Designing an antibody Fv against Gin

A cysteine, the second of an adjacent pair, sits in a loop near the N terminus of Gin, the inhibitor of sigma-G from Bacillota. An antibody Fv was varied against this protein, with each variant compared with the template, meaning the best design up to that point. All structures and effects on binding described here were inferred by computation, not observed.

Target sequence: MNIMCVSCCKENLSKDEIGVNKKLLGESVLEYYCINCLAEYLEVSVEDLEDKIEEFKEQGCTLFD

Starting Fv: VH: QVQLVQSGAEVKKPGSSVKVSCKASGGTSRVLLSSWVRQAPGQGLEWMGWISPYNGKTNYAQKFQGRVIITADESSNTAYMELNSLKSEDTAVYYCAKLLMTYVYDDDDTDQESIWIWGQGTMVTVSS VL: DIVLTQTPLSLPVSLGDQASISCRSSQSLLDDDGNTYLHWYLQKPGQSPKLLIYKVSNLDSGVPDRFSGSGSGTDFTLKISRVEAEDLGVYFCSQFRAQGPQTFGAGTKLELK

Numbering is sequential along each chain. Antibody residues are marked VH or VL, and unmarked residues belong to Gin. The starting Fv could not be placed reliably on the target.

1. Threonine in place of VH Tyr103 (CDR-H3), together with proline in place of VL Ala98 (CDR-L3), was predicted to be beneficial. The complex now had a defined arrangement, with the proline against Cys9 and Lys10 and the threonine making no consistent contact. Proline offers a nonpolar ring and restrains its loop, which may have helped, but neither substitution was tested alone. This variant became the template.

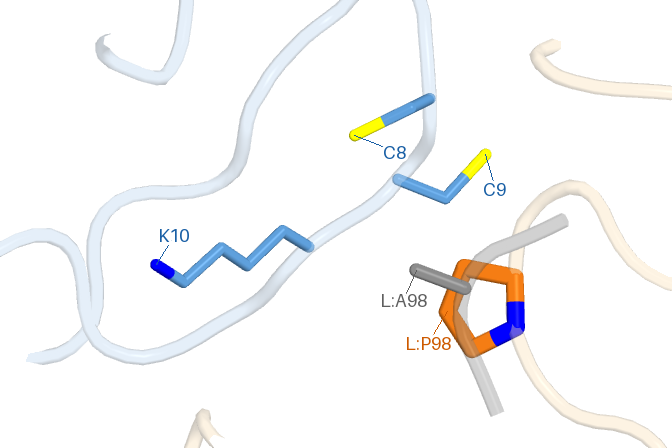
Proline in place of VL Ala98 beside Cys8, Cys9 and Lys10, with the old side chain gray, the new one orange and target residues blue. Here and below, any dashes link polar atoms that lie close in one sampled model; only those that persist from model to model count as bonds in the text.

2. Lysine in place of VH Leu33 (CDR-H1) was predicted to be neutral. The leucine had rested against Cys9, whereas the lysine only grazed Ser7 and Cys9. VH Leu32 lost its contact with Val6, and VL Gln99 gained a hydrogen bond to the Cys8 backbone, perhaps in compensation. The template was unchanged.

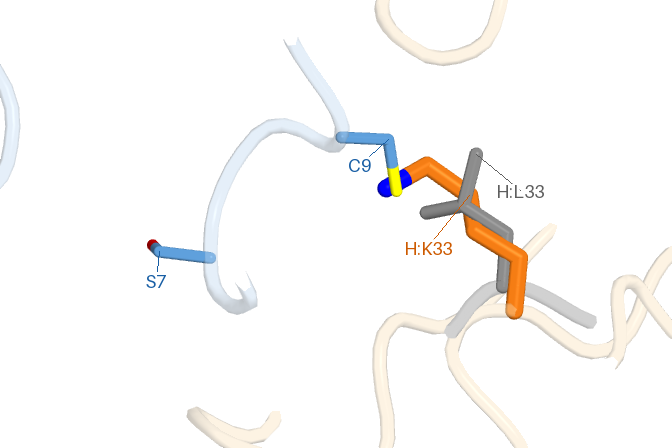
Lysine in place of VH Leu33, near Ser7 and Cys9.

3. The next variant put aspartate in place of VH Leu33, histidine in place of VH Tyr54 (CDR-H2), tyrosine in place of VH Leu99 (CDR-H3) and glycine in place of VL Asp33 (CDR-L1). It ranked far worse and could not be docked with confidence. In the template, both leucines had contacted Cys9, VH Tyr54 had lain against Val6 and hydrogen-bonded to Tyr33, and VL Asp33 had engaged Lys10 through Asn12. With so much disturbed, no single substitution could be blamed.

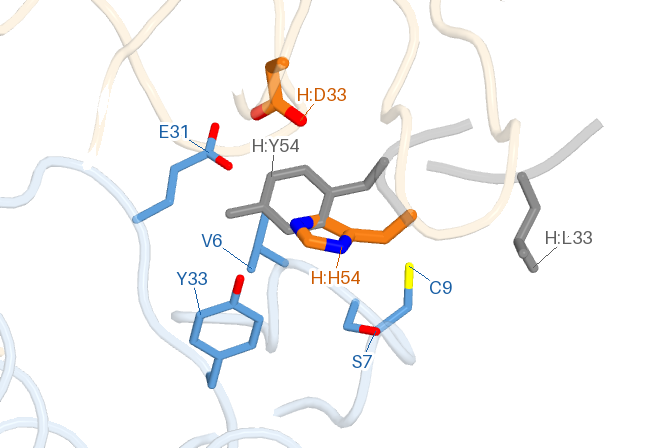
Histidine in place of VH Tyr54 and aspartate in place of VH Leu33, with Val6, Ser7, Cys9, Glu31 and Tyr33.

4. A large predicted loss followed from proline in place of VH Leu99 and phenylalanine in place of VH Ser114, both in CDR-H3. The original residues had met Cys9 and Met4, respectively, and no dependable binding mode remained. Proline may have distorted the loop, or the ring may have crowded it. Both were dropped.

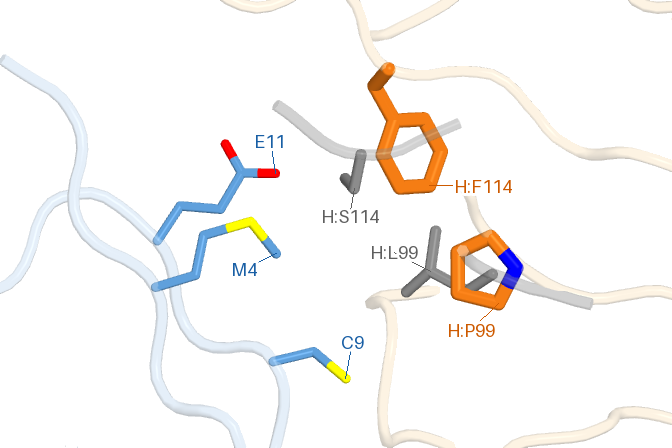
Phenylalanine in place of VH Ser114 and proline in place of VH Leu99, overlaid on the template complex near Met4, Cys9 and Glu11.

5. Alanine in place of VH Ser114, on its own, underperformed in silico and was discarded. The serine had sat against Met4, and without it the Fv's position became uncertain. Since alanine adds no bulk, the hydroxyl may have mattered, possibly by shaping CDR-H3, although the target contacts did not show why.

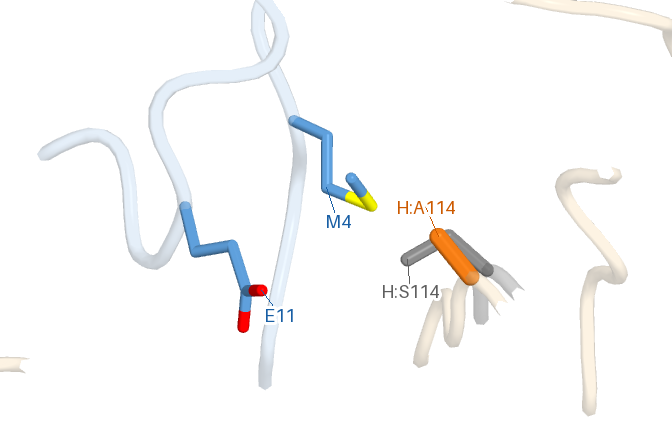
Alanine in place of VH Ser114, with Met4 and Glu11.

6. Lysine in place of VH Met101 (CDR-H3) was predicted to be strongly deleterious. The methionine had nestled against Met4, while the lysine variant gave no reliable complex. The two side chains have similar reach, so the likely cost was putting a charge into a nonpolar contact. Methionine stayed.

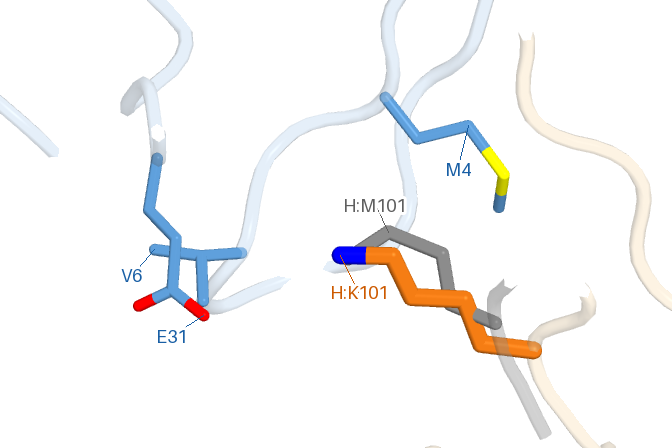
Lysine in place of VH Met101, with Met4, Val6 and Glu31.

7. With tyrosine in place of VH Ser52 (CDR-H2), the Fv ranked worse. The serine had only brushed Ser7, yet replacing it left the docking unresolved. A broad, rigid ring may have fitted poorly beside this target loop, and it was not kept.

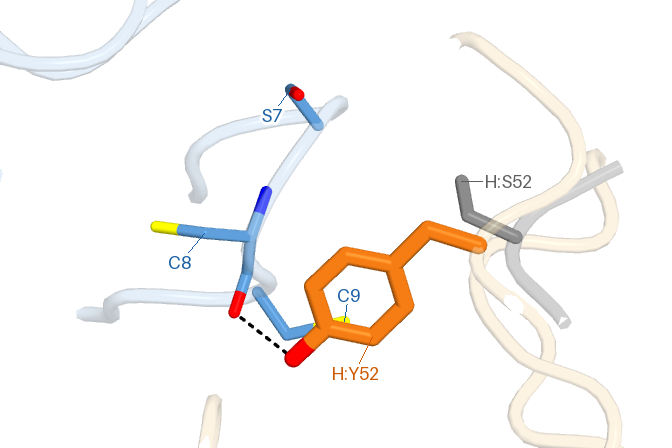
Tyrosine in place of VH Ser52, beside Ser7, Cys8 and Cys9.

8. Threonine in place of VL Asp33 made no appreciable predicted difference. The aspartate had contacted Lys10 and Glu11, with hydrogen bonds to the Glu11 backbone and, through its own backbone, to Asn12. Threonine merely skimmed these residues, while VL Tyr37 came to rest against Glu11. The aspartate's contacts thus seemed dispensable, though the template retained it.

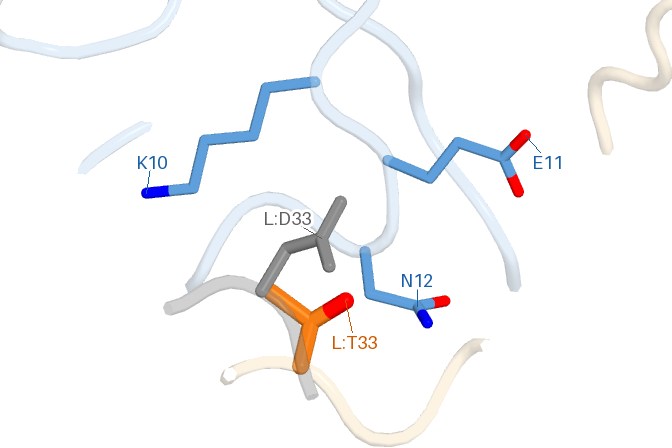
Threonine in place of VL Asp33, facing Lys10, Glu11 and Asn12.

9. Valine in place of VH Tyr105 (CDR-H3) gave a predicted gain and was carried forward. The tyrosine had made no lasting contact, and the valine only approached Leu30, so the benefit was probably indirect. VH Tyr54 gained contact with Ser7, and VH Asn55 hydrogen-bonded to the Ser7 backbone. Meanwhile, VH Leu99 slipped off Cys9, and VL Asp33 lost its Lys10 contact and its bond to Glu11, ending up near the like charge of that glutamate.

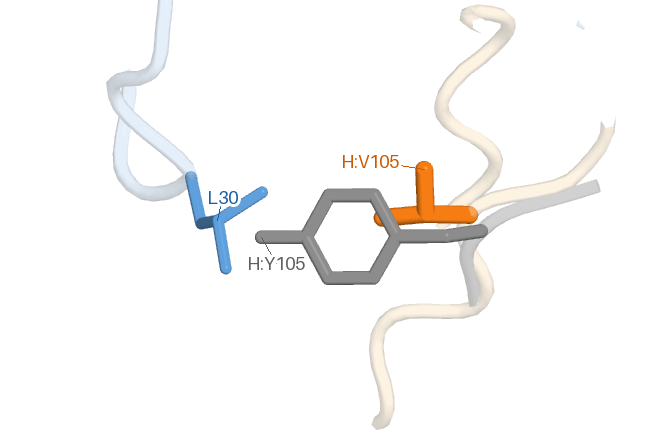
Valine in place of VH Tyr105 near Leu30, with the earlier Fv overlaid on the new complex.

10. Arginine in place of VH Tyr54, combined with leucine in place of VL Tyr37 (CDR-L1), outperformed the template in silico. Arginine preserved the contacts with Val6 and Ser7 and the hydrogen bond to Tyr33, and added a salt bridge to Glu31. Its aliphatic stem and charged tip plausibly suited this mixed surface, though its effect was not isolated. The leucine, like its predecessor, hardly reached Glu11. VH Ser52 gained a bond to the Ser7 backbone, VH Arg30 met Val6 as VH Met101 left it, and the like-charge approach at Glu11 disappeared. Both substitutions were adopted.

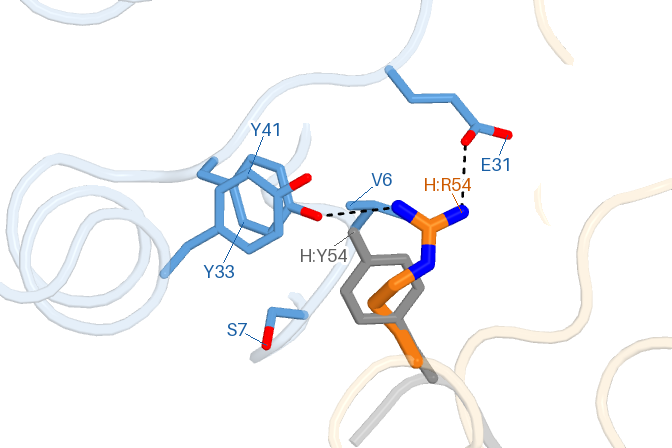
Arginine in place of VH Tyr54, among Val6, Ser7, Glu31, Tyr33 and Tyr41.

11. CDR-H3 then received lysine in place of VH Leu99, phenylalanine in place of both VH Met101 and VH Ser114, and alanine in place of VH Asp111. The combination was expected to hurt severely, and no trustworthy arrangement emerged. In the template, VH Leu99 had been back against Cys9, VH Met101 and VH Ser114 had met Met4, and VH Asp111 had bonded to the Asn2 backbone. Added bulk around Met4 was one possible cause among several. None was kept.

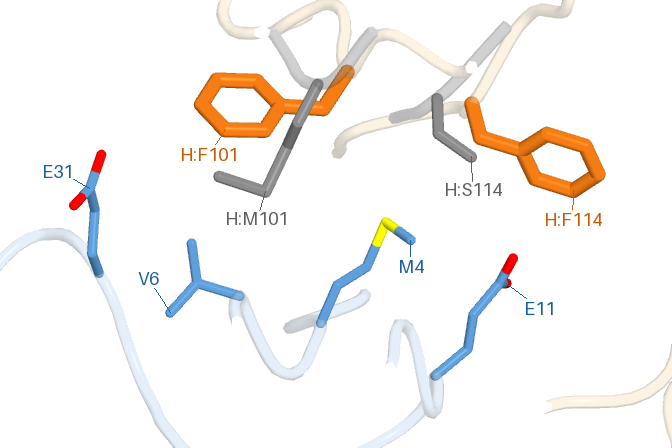
Phenylalanine in place of VH Met101 and VH Ser114, overlaid on the template complex with Met4, Val6, Glu11 and Glu31.

12. Threonine in place of VH Asn55 (CDR-H2) ranked worse and was set aside. The amide had hydrogen-bonded to Ser7, which the shorter, branched threonine scarcely reached. The bonds from VH Ser52 to the Ser7 backbone and from VH Arg54 to Tyr33 also went, as did the contact of VH Leu32 with Met4. The asparagine apparently helped hold its neighbors in register.

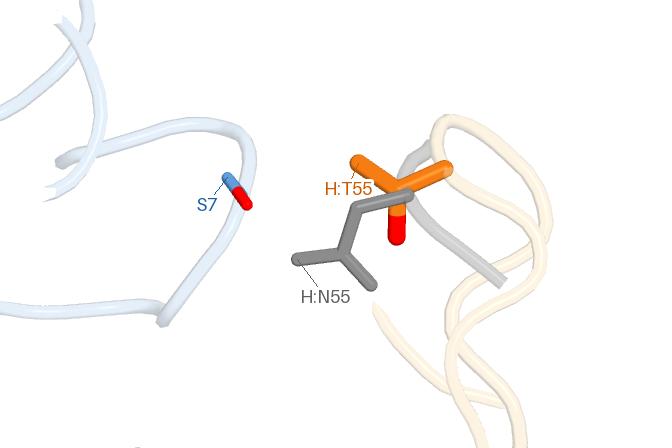
Threonine in place of VH Asn55, next to Ser7.

13. Phenylalanine in place of VH Asn55, paired with lysine in place of VL Asn35 (CDR-L1), produced a predicted loss. The ring spread over Val6, Ser7 and Tyr33 but could not supply the amide's hydrogen bond. The lysine remained peripheral, adding a glancing contact with Asn2 to those with Glu11 and Asn12. VH Ser52 and VH Leu32 suffered the same losses as in the previous variant, which pointed toward the missing asparagine without proving it. The template stood.

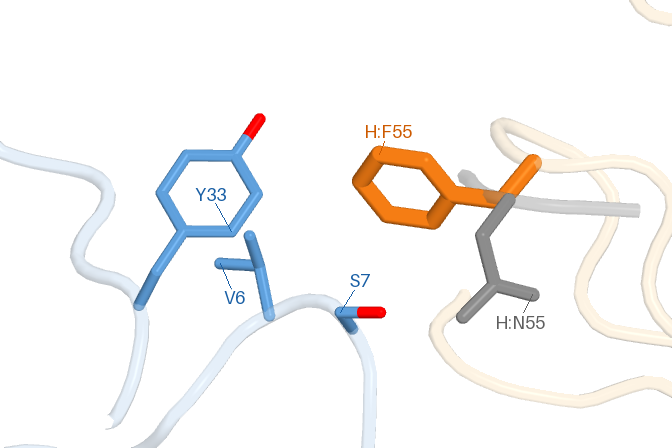
Phenylalanine in place of VH Asn55, with Val6, Ser7 and Tyr33.

14. Threonine in place of VH Arg30 (CDR-H1) was expected to help, and it entered the template. The arginine had leaned on Val6 and formed a salt bridge with Glu31, whereas threonine simply hydrogen-bonded to Glu31. Fewer contacts did not readily explain a gain. With VH Arg54 already paired to that glutamate, a compact neutral donor may have fitted better than a second long cation.

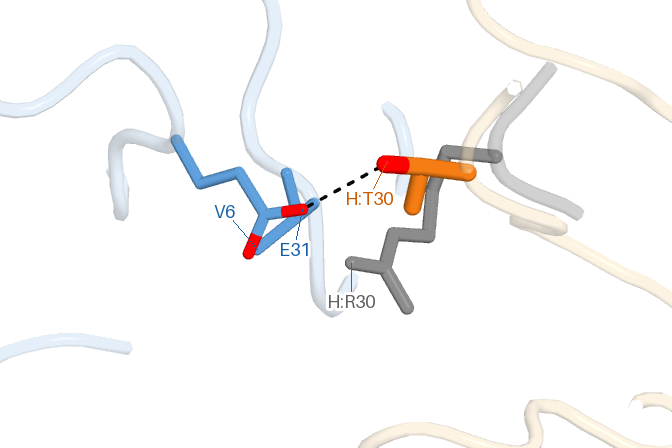
Threonine in place of VH Arg30, near Val6 and Glu31.

15. Valine in place of VH Thr110 (CDR-H3) ranked about level with the template and was not adopted. Swapping the hydroxyl for a methyl group preserved the contact with Ile3 and added one with Leu30, which VH Val105 also closed against. The extra nonpolar contact was evidently not enough to change the prediction.

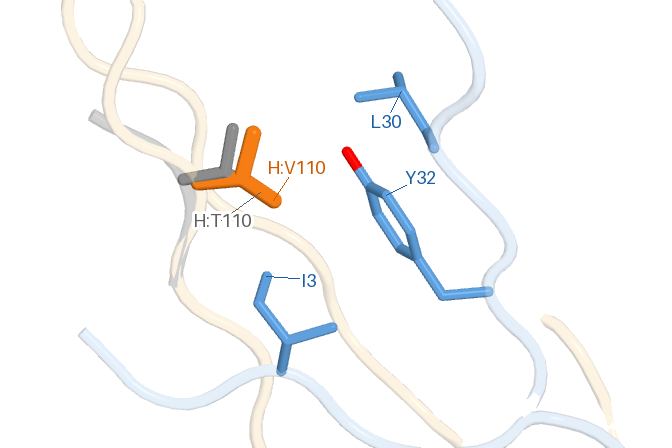
Valine in place of VH Thr110, with Ile3, Leu30 and Tyr32.

16. Valine in place of VH Thr110 returned alongside histidine in place of VH Leu33, methionine in place of VH Ser52 and tyrosine in place of VL Leu37. Together they were predicted to be beneficial and were kept. Histidine maintained the Cys9 contact, while methionine traded the serine's bond to Ser7 for contact with Cys8 and Cys9, perhaps flexing where tyrosine could not. Position 110 shifted from Ile3 to Tyr32, and the restored VL tyrosine stayed at the fringe of Glu11. VH Thr103 now lay against Leu30 and bonded to its backbone, and VH Leu99 took over Met4 from VH Met101. VH Leu32 left Cys9, and VH Asp111 lost its bond to Asn2. Valine had been neutral alone, but the credit could not be divided further.

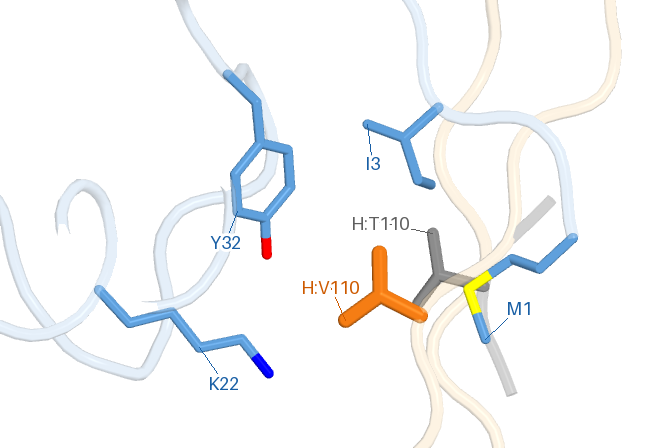
Valine in place of VH Thr110, with Met1, Ile3, Lys22 and Tyr32.

That last variant was the best overall. It ranked far better than the starting Fv and had a confidently predicted interface.

Final Fv: VH: QVQLVQSGAEVKKPGSSVKVSCKASGGTSTVLHSSWVRQAPGQGLEWMGWIMPRNGKTNYAQKFQGRVIITADESSNTAYMELNSLKSEDTAVYYCAKLLMTTVVDDDDVDQESIWIWGQGTMVTVSS VL: DIVLTQTPLSLPVSLGDQASISCRSSQSLLDDDGNTYLHWYLQKPGQSPKLLIYKVSNLDSGVPDRFSGSGSGTDFTLKISRVEAEDLGVYFCSQFRPQGPQTFGAGTKLELK

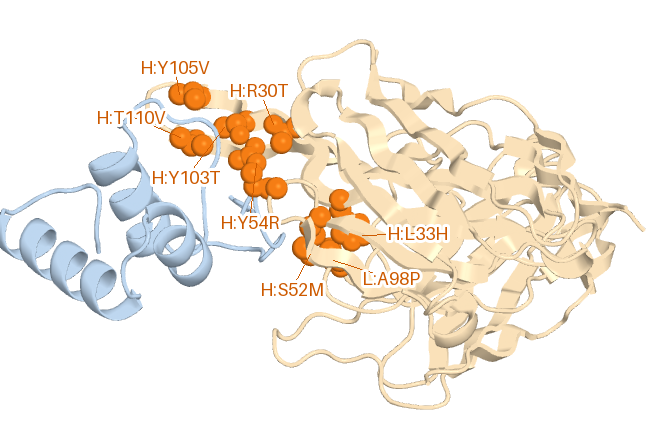
The final complex, with Gin pale blue, the Fv pale orange and side chains that differ from the start as orange spheres.

The predictions favored an Fv that covered Gin's N-terminal loop and reached across to the stretch from Leu30 to Tyr33. Around Cys8 and Cys9, the preferred design used VH His33, VH Met52 and VL Pro98 for close contact, with VL Gln99 bonding to the target backbone. Met4 and Val6 were met by nonpolar surface from VH Leu32, joined at Met4 by VH Leu99. CDR-H3 also supplied VH Gln112 at Ile3 and the Met4 backbone, and small branched residues, VH Thr103 and VH Val110, at Leu30 and Tyr32.

The favored polar partners were an amide at VH 55 for Ser7, an arginine at VH 54 bridging Glu31 and Tyr33, and a short hydroxyl side chain at VH 30 for Glu31. VL Lys55 added a salt bridge to Glu11, while CDR-L1 seemed less critical. The predictions argued against lysine at VH 101, tyrosine at VH 52, and replacing VH Asn55 or VH Ser114.